# Fitting an antibody to a cupin domain

A binder for this site on a cupin domain protein from Jiangella had to satisfy two kinds of chemistry at once. Exposed hydrophobic and aromatic side chains offered surface to bury, but nearby lay histidines, arginines and an acidic patch, which are costly to shield from water without a polar partner.

Target sequence: MRIQRRGEQAITAPQVHDGPGELTIDRYFPGVSRLPVSVHVWEFPPGAGEGPHTHDEDDSLAELYLVVRGSVRVTSGDETAELHEGDALYAAPGEEHGVLNHTDRPATLVLVWGPPAVTAPGSPTR

Starting antibody Fv: VH: EVKLVESEGGLVQPGSSMKFSCTASGFKKKPLYMAWVRQVPGKGLEWVANIWTSLGIIDYLDSLKSRFIISRDNAKNILYLQMSSLKSEDTATYYCARQLSWLILKYWGQGTTLTVSS VL: DIVMTQSQKFMSTSVGDRVSVTCKASQNAFNLVAWYQQKPGQSPKALIYSVSQRQSGVPDRFTGSGSGTDFTLTINNVQSEDLAYFCQQSFNEVWTFGGGTKLEIK

Predicted starting complex, target first:
């Protein structure tokens, strides 16, 4: 059994994708996990955010953002939505997305991302 | 067209320091990941370090993290590798690479050679 | 760390042959395996990612396969310029490479 305490791997990340403020990014089991994804916990102070962005063509990641505390406003192109505790954003490969804590209270998100599902050994091909 | 150009290599004595730079051009978008990889003569490749440009996350090969520092000038799109307390085992060709997430190193520089010898 | 082993350091072959270069991971590498080609005096060139996905511009005579711990790069119609091949894994965000397999062309 391996345990990681909240904040143990945390770093401060200013201007994430040219977004406002500073985020706290806590990587979970970097270099240890046997899961085929990366798992982070991000803390969004009031007014802080991740600016709208896309990955390079040919190398898009799929990303899942799950709100576990507070609320955020998410953007994708012209679309905007507010997410509350228990709500999630799925950003498919190549989709523009941004996340802003538009509130006066802290927000905490779990991020899960990795390479999009591709033809893997033993996977059905269409 | 994507182009990665490393600074000139050199011959140094053990215990010395060396800094390589890599100028990146021709990318349509700002690269999200950049890496340094080295190749010891007659051996395979060894990933040295990467930087997640938008997050500021830096990862090192564990054995090198006490002596090597990766950094970046985002405005000039220049990647750096500062190497200190050099040992003969650090003798290698060093490549700057554009890393596509955790999938592959898609674009490589021409390489620059560091020789650490008495 | 996952150790990638290319048990054959050298393989003899001839122009036009079909060759299989193998790579074994010490632990499950899932679908996060890539292959590179390197010619003498040149930097590595990306060939295949995610086990079987060819990079843009890579000829279809290069195919990748495998799962779990066993991975293969198959080269059809070997050319006089095909020299060294390296596998790579990047599972758990730690990157390791195989020792390489050099084709000796007769």
């Amino acid at each position: 059994m391996r345990i990681q305490r909240r904040g143990e791997q945390a770093i401060t990340a200013p201007q994430v994708h040219d977004g406002p403020g500073e985020l706290t990014i806590d990587r979970y089991f970097p270099g240890v996990s046997r899961l085929p994804v990366s798992v982070h916990v991000w803390e969004f102070p009031p007014g802080a955010g991740e600016g709208p962005h896309t990955h390079d063509e040919d190398d898009s990641l799929a990303e899942l953002y799950l709100v576990v505390r507070g609320s955020v406003r998410v953007t994708s192109g012209d679309e905007t939505a507010e997410l509350h505790e228990g709500d999630a954003l799925y950003a498919a490969p190549g989709e523009e997305h941004g996340v802003l804590n538009h509130t006066d209270r802290p927000a905490t998100l779990v991020l899960v991302w990795g390479p999009p599902a591709v033809t893997a050994p033993g996977s059905p091909t269409r | 067209e994507v182009k990665l150009v490393e600074s000139e290599g050199g011959l140094v004595q053990p215990g010395s320091s060396m800094k390589f730079s890599c100028t990146a051009s021709g990318f349509k978008k700002k690269p999200l990941y950049m890496a340094w990889v080295r190749q010891v003569p007659g051996k395979g490749l060894e990933w040295v370090a990467n930087i997640w440009t938008s997050l500021g996350i830096i990862d090192y090969l564990d054995s090198l993290k006490s002596r090597f520092i990766i950094s970046r000038d985002n405005a000039k799109n220049i990647l750096y590798l500062q190497m200190s307390s050099l040992k003969s085992e650090d003798t290698a060709t060093y490549y700057c690479a554009r890393q596509l997430s955790w999938l592959i190193l898609k674009y490589w520089g021409q390489g620059t050679t560091l020789t650490v010898s008495s | 760390d996952i150790v990638m082993t290319q048990s054959q350091k050298f393989m003899s072959t001839s122009v036009g042959d079909r060759v299989s270069v193998t790579c074994k991971a010490s632990q499950n590498a899932f679908n996060l395996v890539a292959w590179y080609q390197q010619k003498p005096g040149q930097s590595p060139k990306a060939l295949i990612y995610s086990v079987s996905q060819r990079q843009s511009g890579v000829p279809d005579r290069f195919t990748g396969s495998g799962s779990g711990t066993d991975f293969t790069l198959t080269i059809n119609n070997v050319q006089s310029e095909d020299l060294a091949y390296f596998c790579q894994q990047s599972f758990n965000e730690v990157w390791t490479f195989g020792g390489g397999t050099k084709l000796e062309i007769k």

Residues are numbered sequentially along each chain. Every structure and every effect on binding described here was computed, and none was measured.

## Variant 1

The predicted binding verdict for heavy-chain Y33F/I57L was an improvement, making this the running best. In CDR-H1, Tyr33 had made no lasting contact, whereas Phe33 lay against target Leu61. In CDR-H2, Leu57 kept isoleucine's contacts with target Ile11 and Arg27 and added Ile25. Both mutations plausibly buried more nonpolar surface, though their contributions could not be separated.

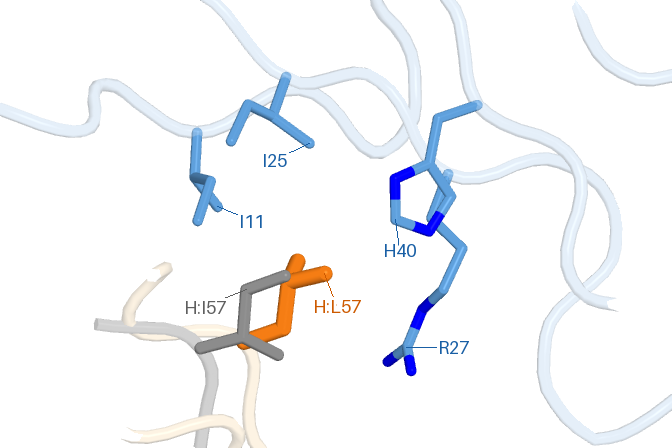
Heavy-chain I57L beside target Ile11, Ile25 and Arg27, with the old side chain gray, the new one orange and target residues blue. Here and below, any dashes link polar atoms that lie close in one sampled model; only those that persist from model to model count as bonds in the text.

## Variant 2

Light-chain F30G/N92D produced essentially unaltered predicted binding and was not kept. Gly30 gave up phenylalanine's marginal contact with target Arg34. In CDR-L3, Asn92 had hydrogen-bonded to the backbone of target Gly31, Ser33 and Arg34, but Asp92, whose side chain cannot donate such bonds, only grazed them. A new contact between heavy-chain Tyr107 and target Asp58 may have compensated.

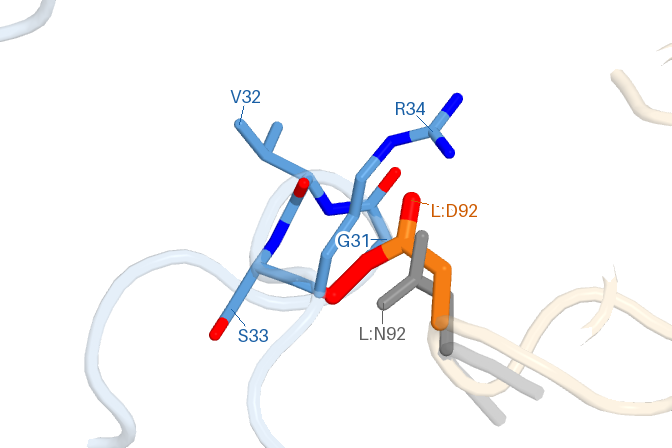
Light-chain N92D near target Gly31, Ser33 and Arg34.

## Variant 3

The binder with heavy-chain L32Y/L100F was expected to bind less avidly than the running best and was discarded. Tyr32 extended leucine's contact with target His55 to His17, His53 and Asp59. Phe100 added target Glu57 and Ser60 to Asp58 and Asp59. More contact did not help, perhaps because the rings shielded polar groups from water without adequately replacing it.

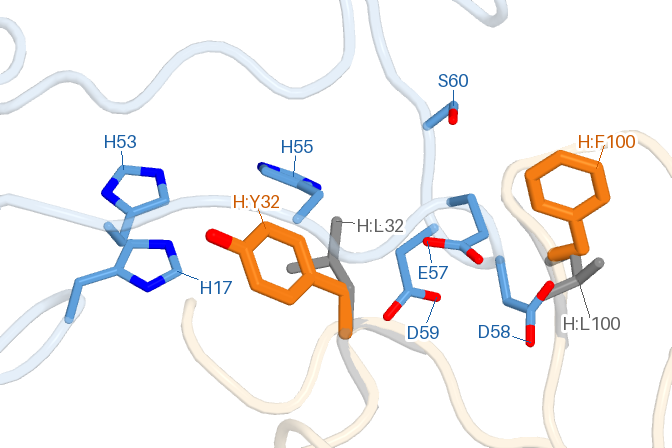
Heavy-chain L32Y/L100F among target His17, His53, His55 and residues Glu57 to Ser60.

## Variant 4

Light-chain F30L/N92D strengthened predicted binding and became the running best. Leu30 rested against target Arg34, which phenylalanine had only brushed. Asp92 again surrendered asparagine's backbone bonds, now lying loosely near target Ser38, while heavy-chain Leu32 gained a backbone hydrogen bond to target Asp59. This variant differed from variant 2 only at light-chain position 30, so leucine outperformed glycine there, probably by covering arginine's aliphatic stem.

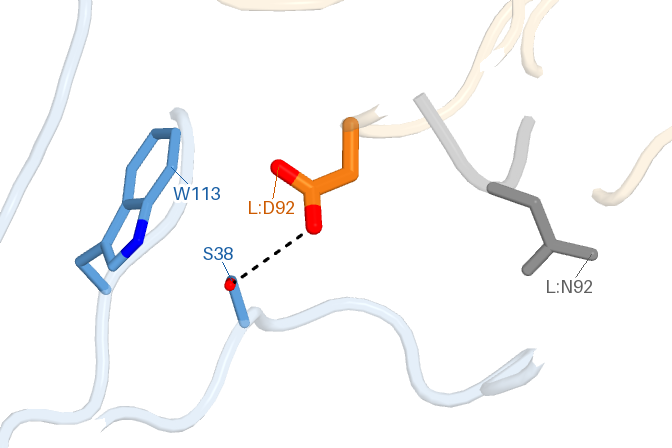
Light-chain N92D near target Ser38 and Trp113, with the old binder laid onto the new pose.

## Variant 5

For heavy-chain W102M, the predicted outcome was a loss of affinity, and the mutation was dropped. In CDR-H3, Trp102 had covered target Val37, Ser38, Gly114 and Pro115; methionine merely skimmed target Trp113. A thin, flexible side chain apparently could not replace a broad ring on this surface.

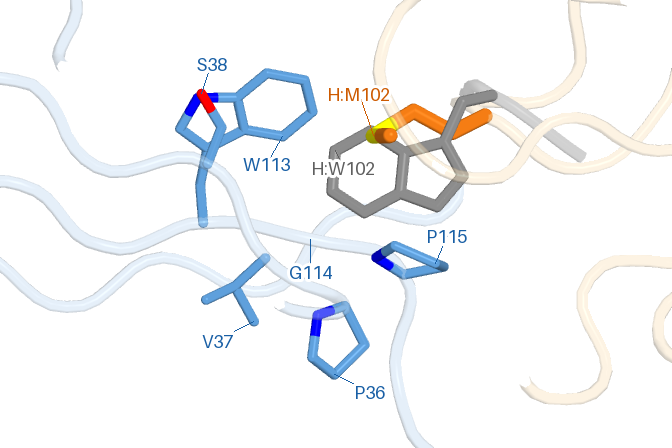
Heavy-chain W102M beside target Val37, Ser38, Trp113, Gly114 and Pro115.

## Variant 6

With heavy-chain P31H/W102M, modelled binding worsened, so the running best stood. Pro31 had scarcely reached target Asp59, and His31 made only glancing contact with it, His17 and Asp18. Met102 settled against target Trp113 but again left tryptophan's patch uncovered, a loss that the histidine did not rescue.

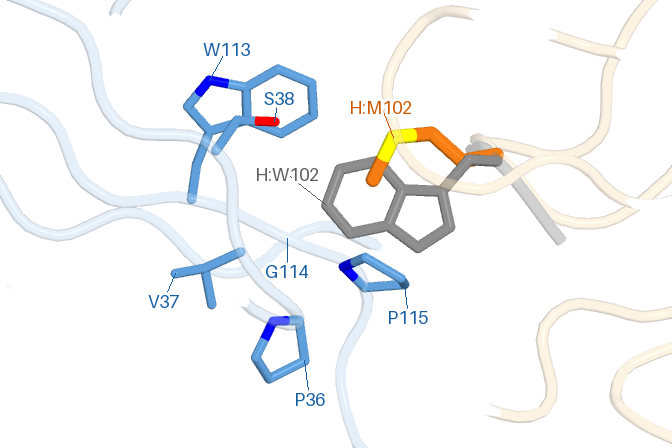
Heavy-chain W102M with target Pro36 to Ser38 and Trp113 to Pro115.

## Variant 7

The predicted verdict on heavy-chain W102R with light-chain N31V was much weaker binding, and both were discarded. Arg102 hydrogen-bonded to target Ser38 and touched Trp113, but lost the contacts with Val37, Gly114 and Pro115. Neither Asn31 nor Val31 engaged the target. The likelier culprit was therefore the arginine, which replaced a ring with a charge on a largely nonpolar patch.

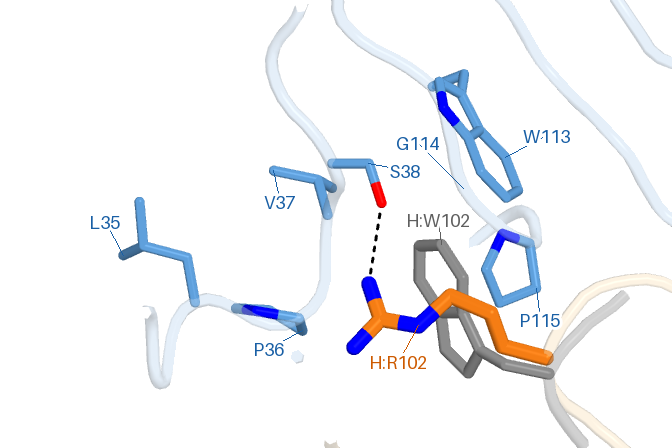
Heavy-chain W102R near target Val37, Ser38, Trp113 and Pro115.

## Variant 8

Heavy-chain L57W with light-chain F91R produced far weaker predicted binding and was rejected. Leu57 had contacted target Ile11 and Arg27, and Phe91 had lain over target Leu35 and Pro36. The new complex could not be placed reliably, so its contacts offered no explanation. Added bulk at one site and charge at the other were both plausible causes.

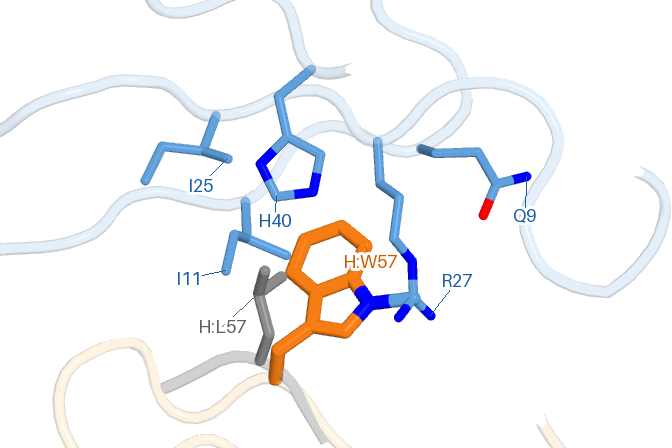
Heavy-chain L57W near target Ile11, Ile25 and Arg27.

## Variant 9

The binder with heavy-chain L57W alone was expected to bind far less avidly than the running best and was set aside. Tryptophan retained leucine's contacts with target Ile11 and Arg27, but heavy-chain Ser54 lost its hydrogen bond to target His17, and light-chain Phe91 left target Pro36. The large ring probably disturbed the surrounding fit. It could have accounted for variant 8 by itself.

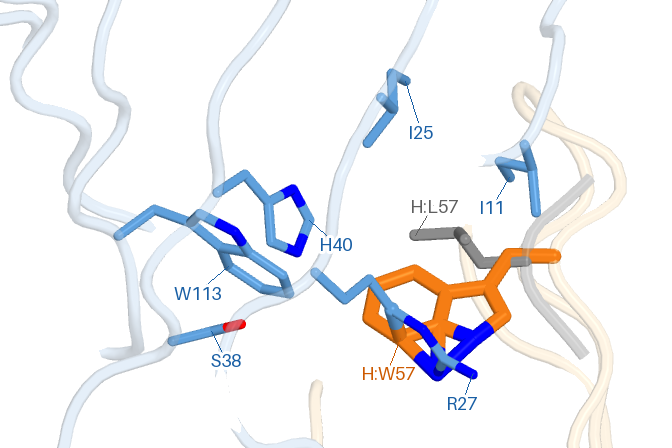
Heavy-chain L57W with target Ile11, Ile25, Arg27 and His40.

## Variant 10

Heavy-chain R98Y with light-chain F91L greatly weakened predicted binding and was not adopted. Arg98 had formed salt bridges with target Asp56 and Asp59, whereas Tyr98 found no partner. Leu91 touched target Arg34 instead of phenylalanine's Leu35 and Pro36, and the whole pose shifted. Removing a positive charge from the acidic patch was a plausible cause, but neither mutation was tested alone.

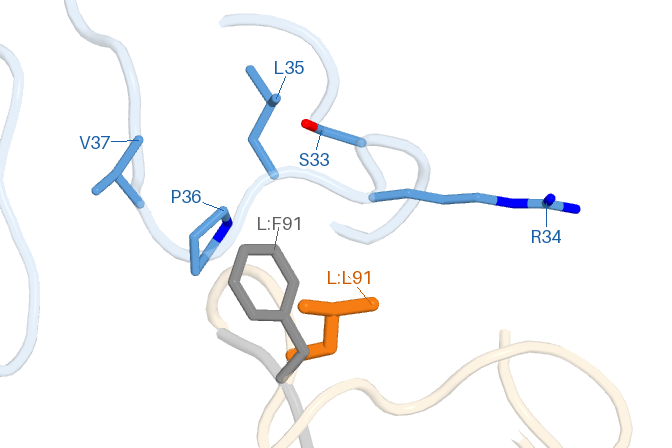
Light-chain F91L beside target Arg34, Leu35 and Pro36.

## Variant 11

For heavy-chain G56E, the predicted outcome was a loss of affinity, so glycine stayed. Gly56 had just reached target Ile11; glutamate made no persistent contact, and heavy-chain Leu32 lost its backbone bond to target Asp59. The contacts explained little, although CDR-H2 may need glycine's backbone freedom here.

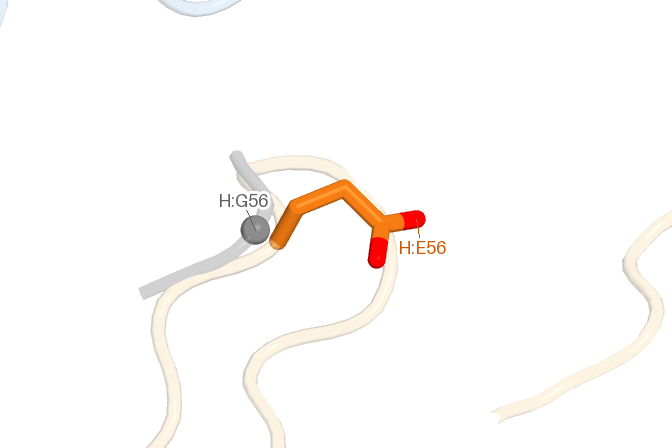
Heavy-chain G56E, with no target residue close enough to be drawn.

## Variant 12

With heavy-chain F33W and light-chain L30E, modelled binding worsened sharply, and the pair was discarded. Trp33 kept phenylalanine's contact with target Leu61 but lost Asp59. Glu30 exchanged leucine's packing against target Arg34 for a salt bridge. Either the larger ring fitted poorly or the ion pair was a poor trade, or both.

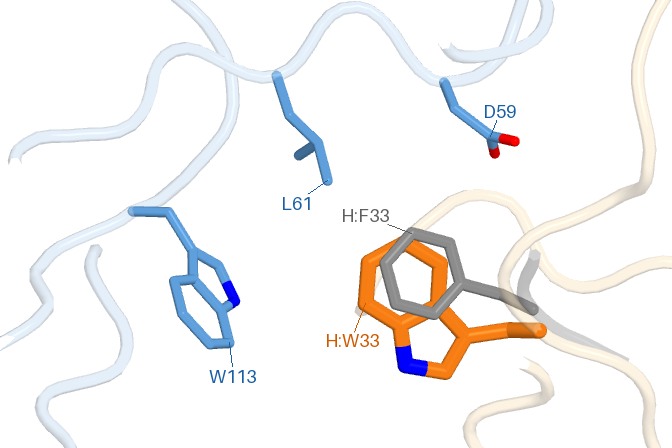
Heavy-chain F33W beside target Asp59, Leu61 and Trp113.

## Variant 13

The predicted verdict on heavy-chain K29L with light-chain E93I was steady binding, leaving the running best in place. Leu29 lost lysine's hydrogen bond to target Thr54 and its contact with Asp56. Ile93 stayed against target Pro30 and Gly31 but lacked glutamate's salt bridge to Arg27. These polar interactions may have been worth little, or opposing effects may have cancelled.

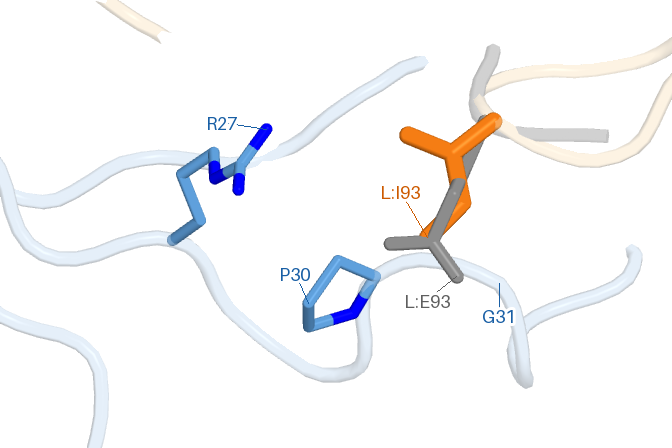
Light-chain E93I near target Arg27, Pro30 and Gly31.

## Variant 14

Heavy-chain W52N/L57V produced about the same predicted binding and was not carried forward. Asn52 abandoned tryptophan's contacts with target His40 and Trp113, while Val57 preserved leucine's with Ile11 and Arg27. A small aliphatic residue thus seemed acceptable at position 57. Why losing Trp52 cost so little was unclear, though heavy-chain Arg98 gained a salt bridge to target Asp58.

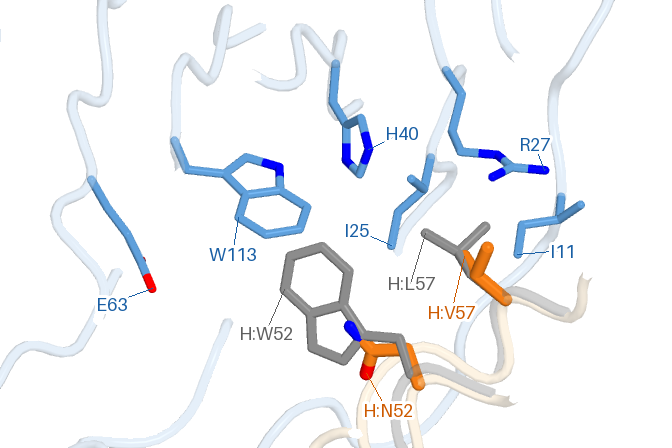
Heavy-chain W52N/L57V near target Ile11, Arg27, His40 and Trp113.

## Variant 15

The binder with light-chain E93M was expected to bind more avidly than the running best, and it took that place. Methionine held none of glutamate's contacts with target Arg27, Pro30 and Gly31. Elsewhere, heavy-chain Trp52 reached target Leu61, and heavy-chain Ser101 hydrogen-bonded to the backbone of target Ser60. The benefit appeared indirect, since Met93 had no stable contact to explain it. As variant 13 had suggested, glutamate's salt bridge was dispensable.

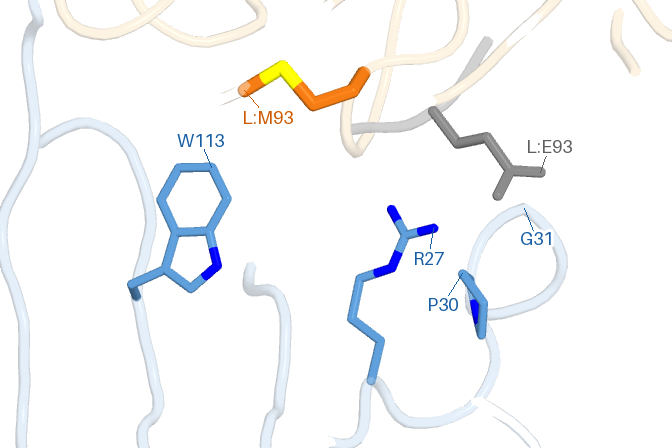
Light-chain E93M near target Arg27, Pro30 and Gly31.

## Variant 16

Heavy-chain S54L weakened predicted binding severely and was rejected. Ser54 had nestled against target His17 and hydrogen-bonded to it. Leucine, larger and without a hydroxyl, only brushed target Val16 and His17, and CDR-H1 lost contacts with target Asp56 and Asp59. The position appeared to need a small polar side chain.

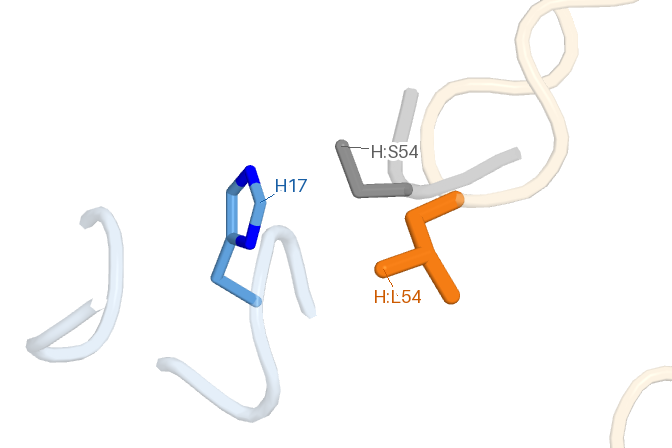
Heavy-chain S54L beside target His17.

## Variant 17

For light-chain D92E, the predicted outcome was no appreciable change in affinity, so aspartate remained. In the running best, Asp92 hydrogen-bonded to target Ser38, and Glu92 did the same. A carboxylate evidently reached this hydroxyl from either length of side chain.

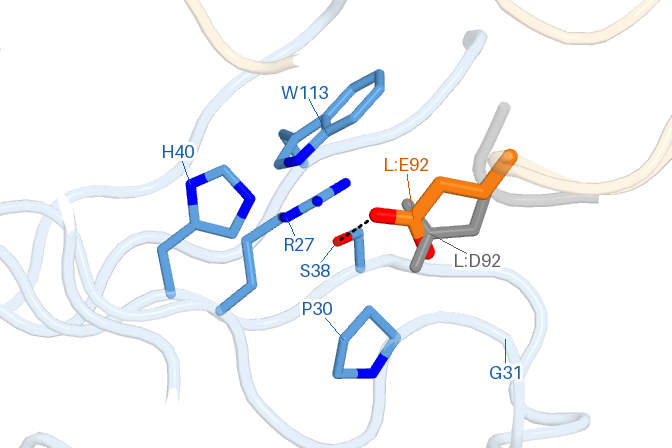
Light-chain D92E near target Ser38, His40 and Trp113.

## What the predictions favored

The best design overall was variant 15, which carried heavy-chain Y33F/I57L and light-chain F30L/N92D/E93M. Its interface was modelled confidently, and its predicted binding was far better than that of the starting antibody.

Final sequence: VH: EVKLVESEGGLVQPGSSMKFSCTASGFKKKPLFMAWVRQVPGKGLEWVANIWTSLGLIDYLDSLKSRFIISRDNAKNILYLQMSSLKSEDTATYYCARQLSWLILKYWGQGTTLTVSS VL: DIVMTQSQKFMSTSVGDRVSVTCKASQNALNLVAWYQQKPGQSPKALIYSVSQRQSGVPDRFTGSGSGTDFTLTINNVQSEDLAYFCQQSFDMVWTFGGGTKLEIK

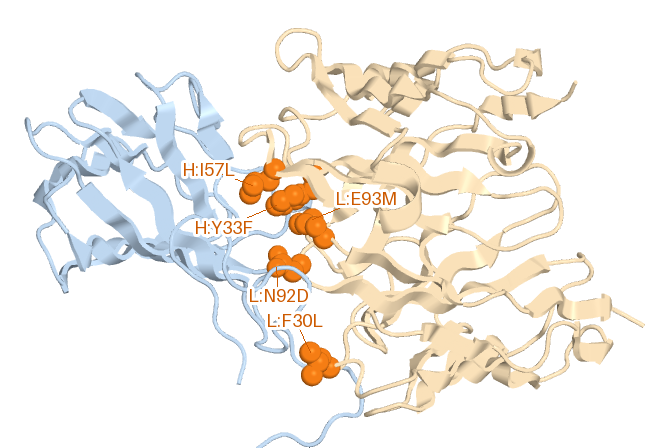
The final complex, with the target pale blue, the binder pale orange and side chains that differ from the start as orange spheres.

The predictions favored a broad aromatic ring at heavy-chain 102, covering target Val37, Ser38 and Trp113 to Pro115, and a small hydrogen-bonding residue at heavy-chain 54, facing target His17. Heavy-chain 57 suited a modest aliphatic side chain against target Ile11, and heavy-chain 56 did better as glycine than as glutamate. At light-chain 93, methionine was preferred to glutamate, and light-chain 92 accepted either acidic residue opposite target Ser38.

Support was less direct for residues changed only in pairs. The best design placed heavy-chain Phe33 against target Leu61, light-chain Leu30 along target Arg34, and light-chain Phe91 over target Leu35 and Pro36. It met the target's acidic patch, Asp56 to Asp59, with heavy-chain Arg98 and Lys106, the latter never varied.

The predictions argued against tryptophan at heavy-chain 57, leucine at 54, replacing the ring at 102, and introducing aromatics together at 32 and 100. On this target, additional contacts or a new salt bridge did not reliably improve predicted binding; side chains had to match their surroundings in both size and polarity.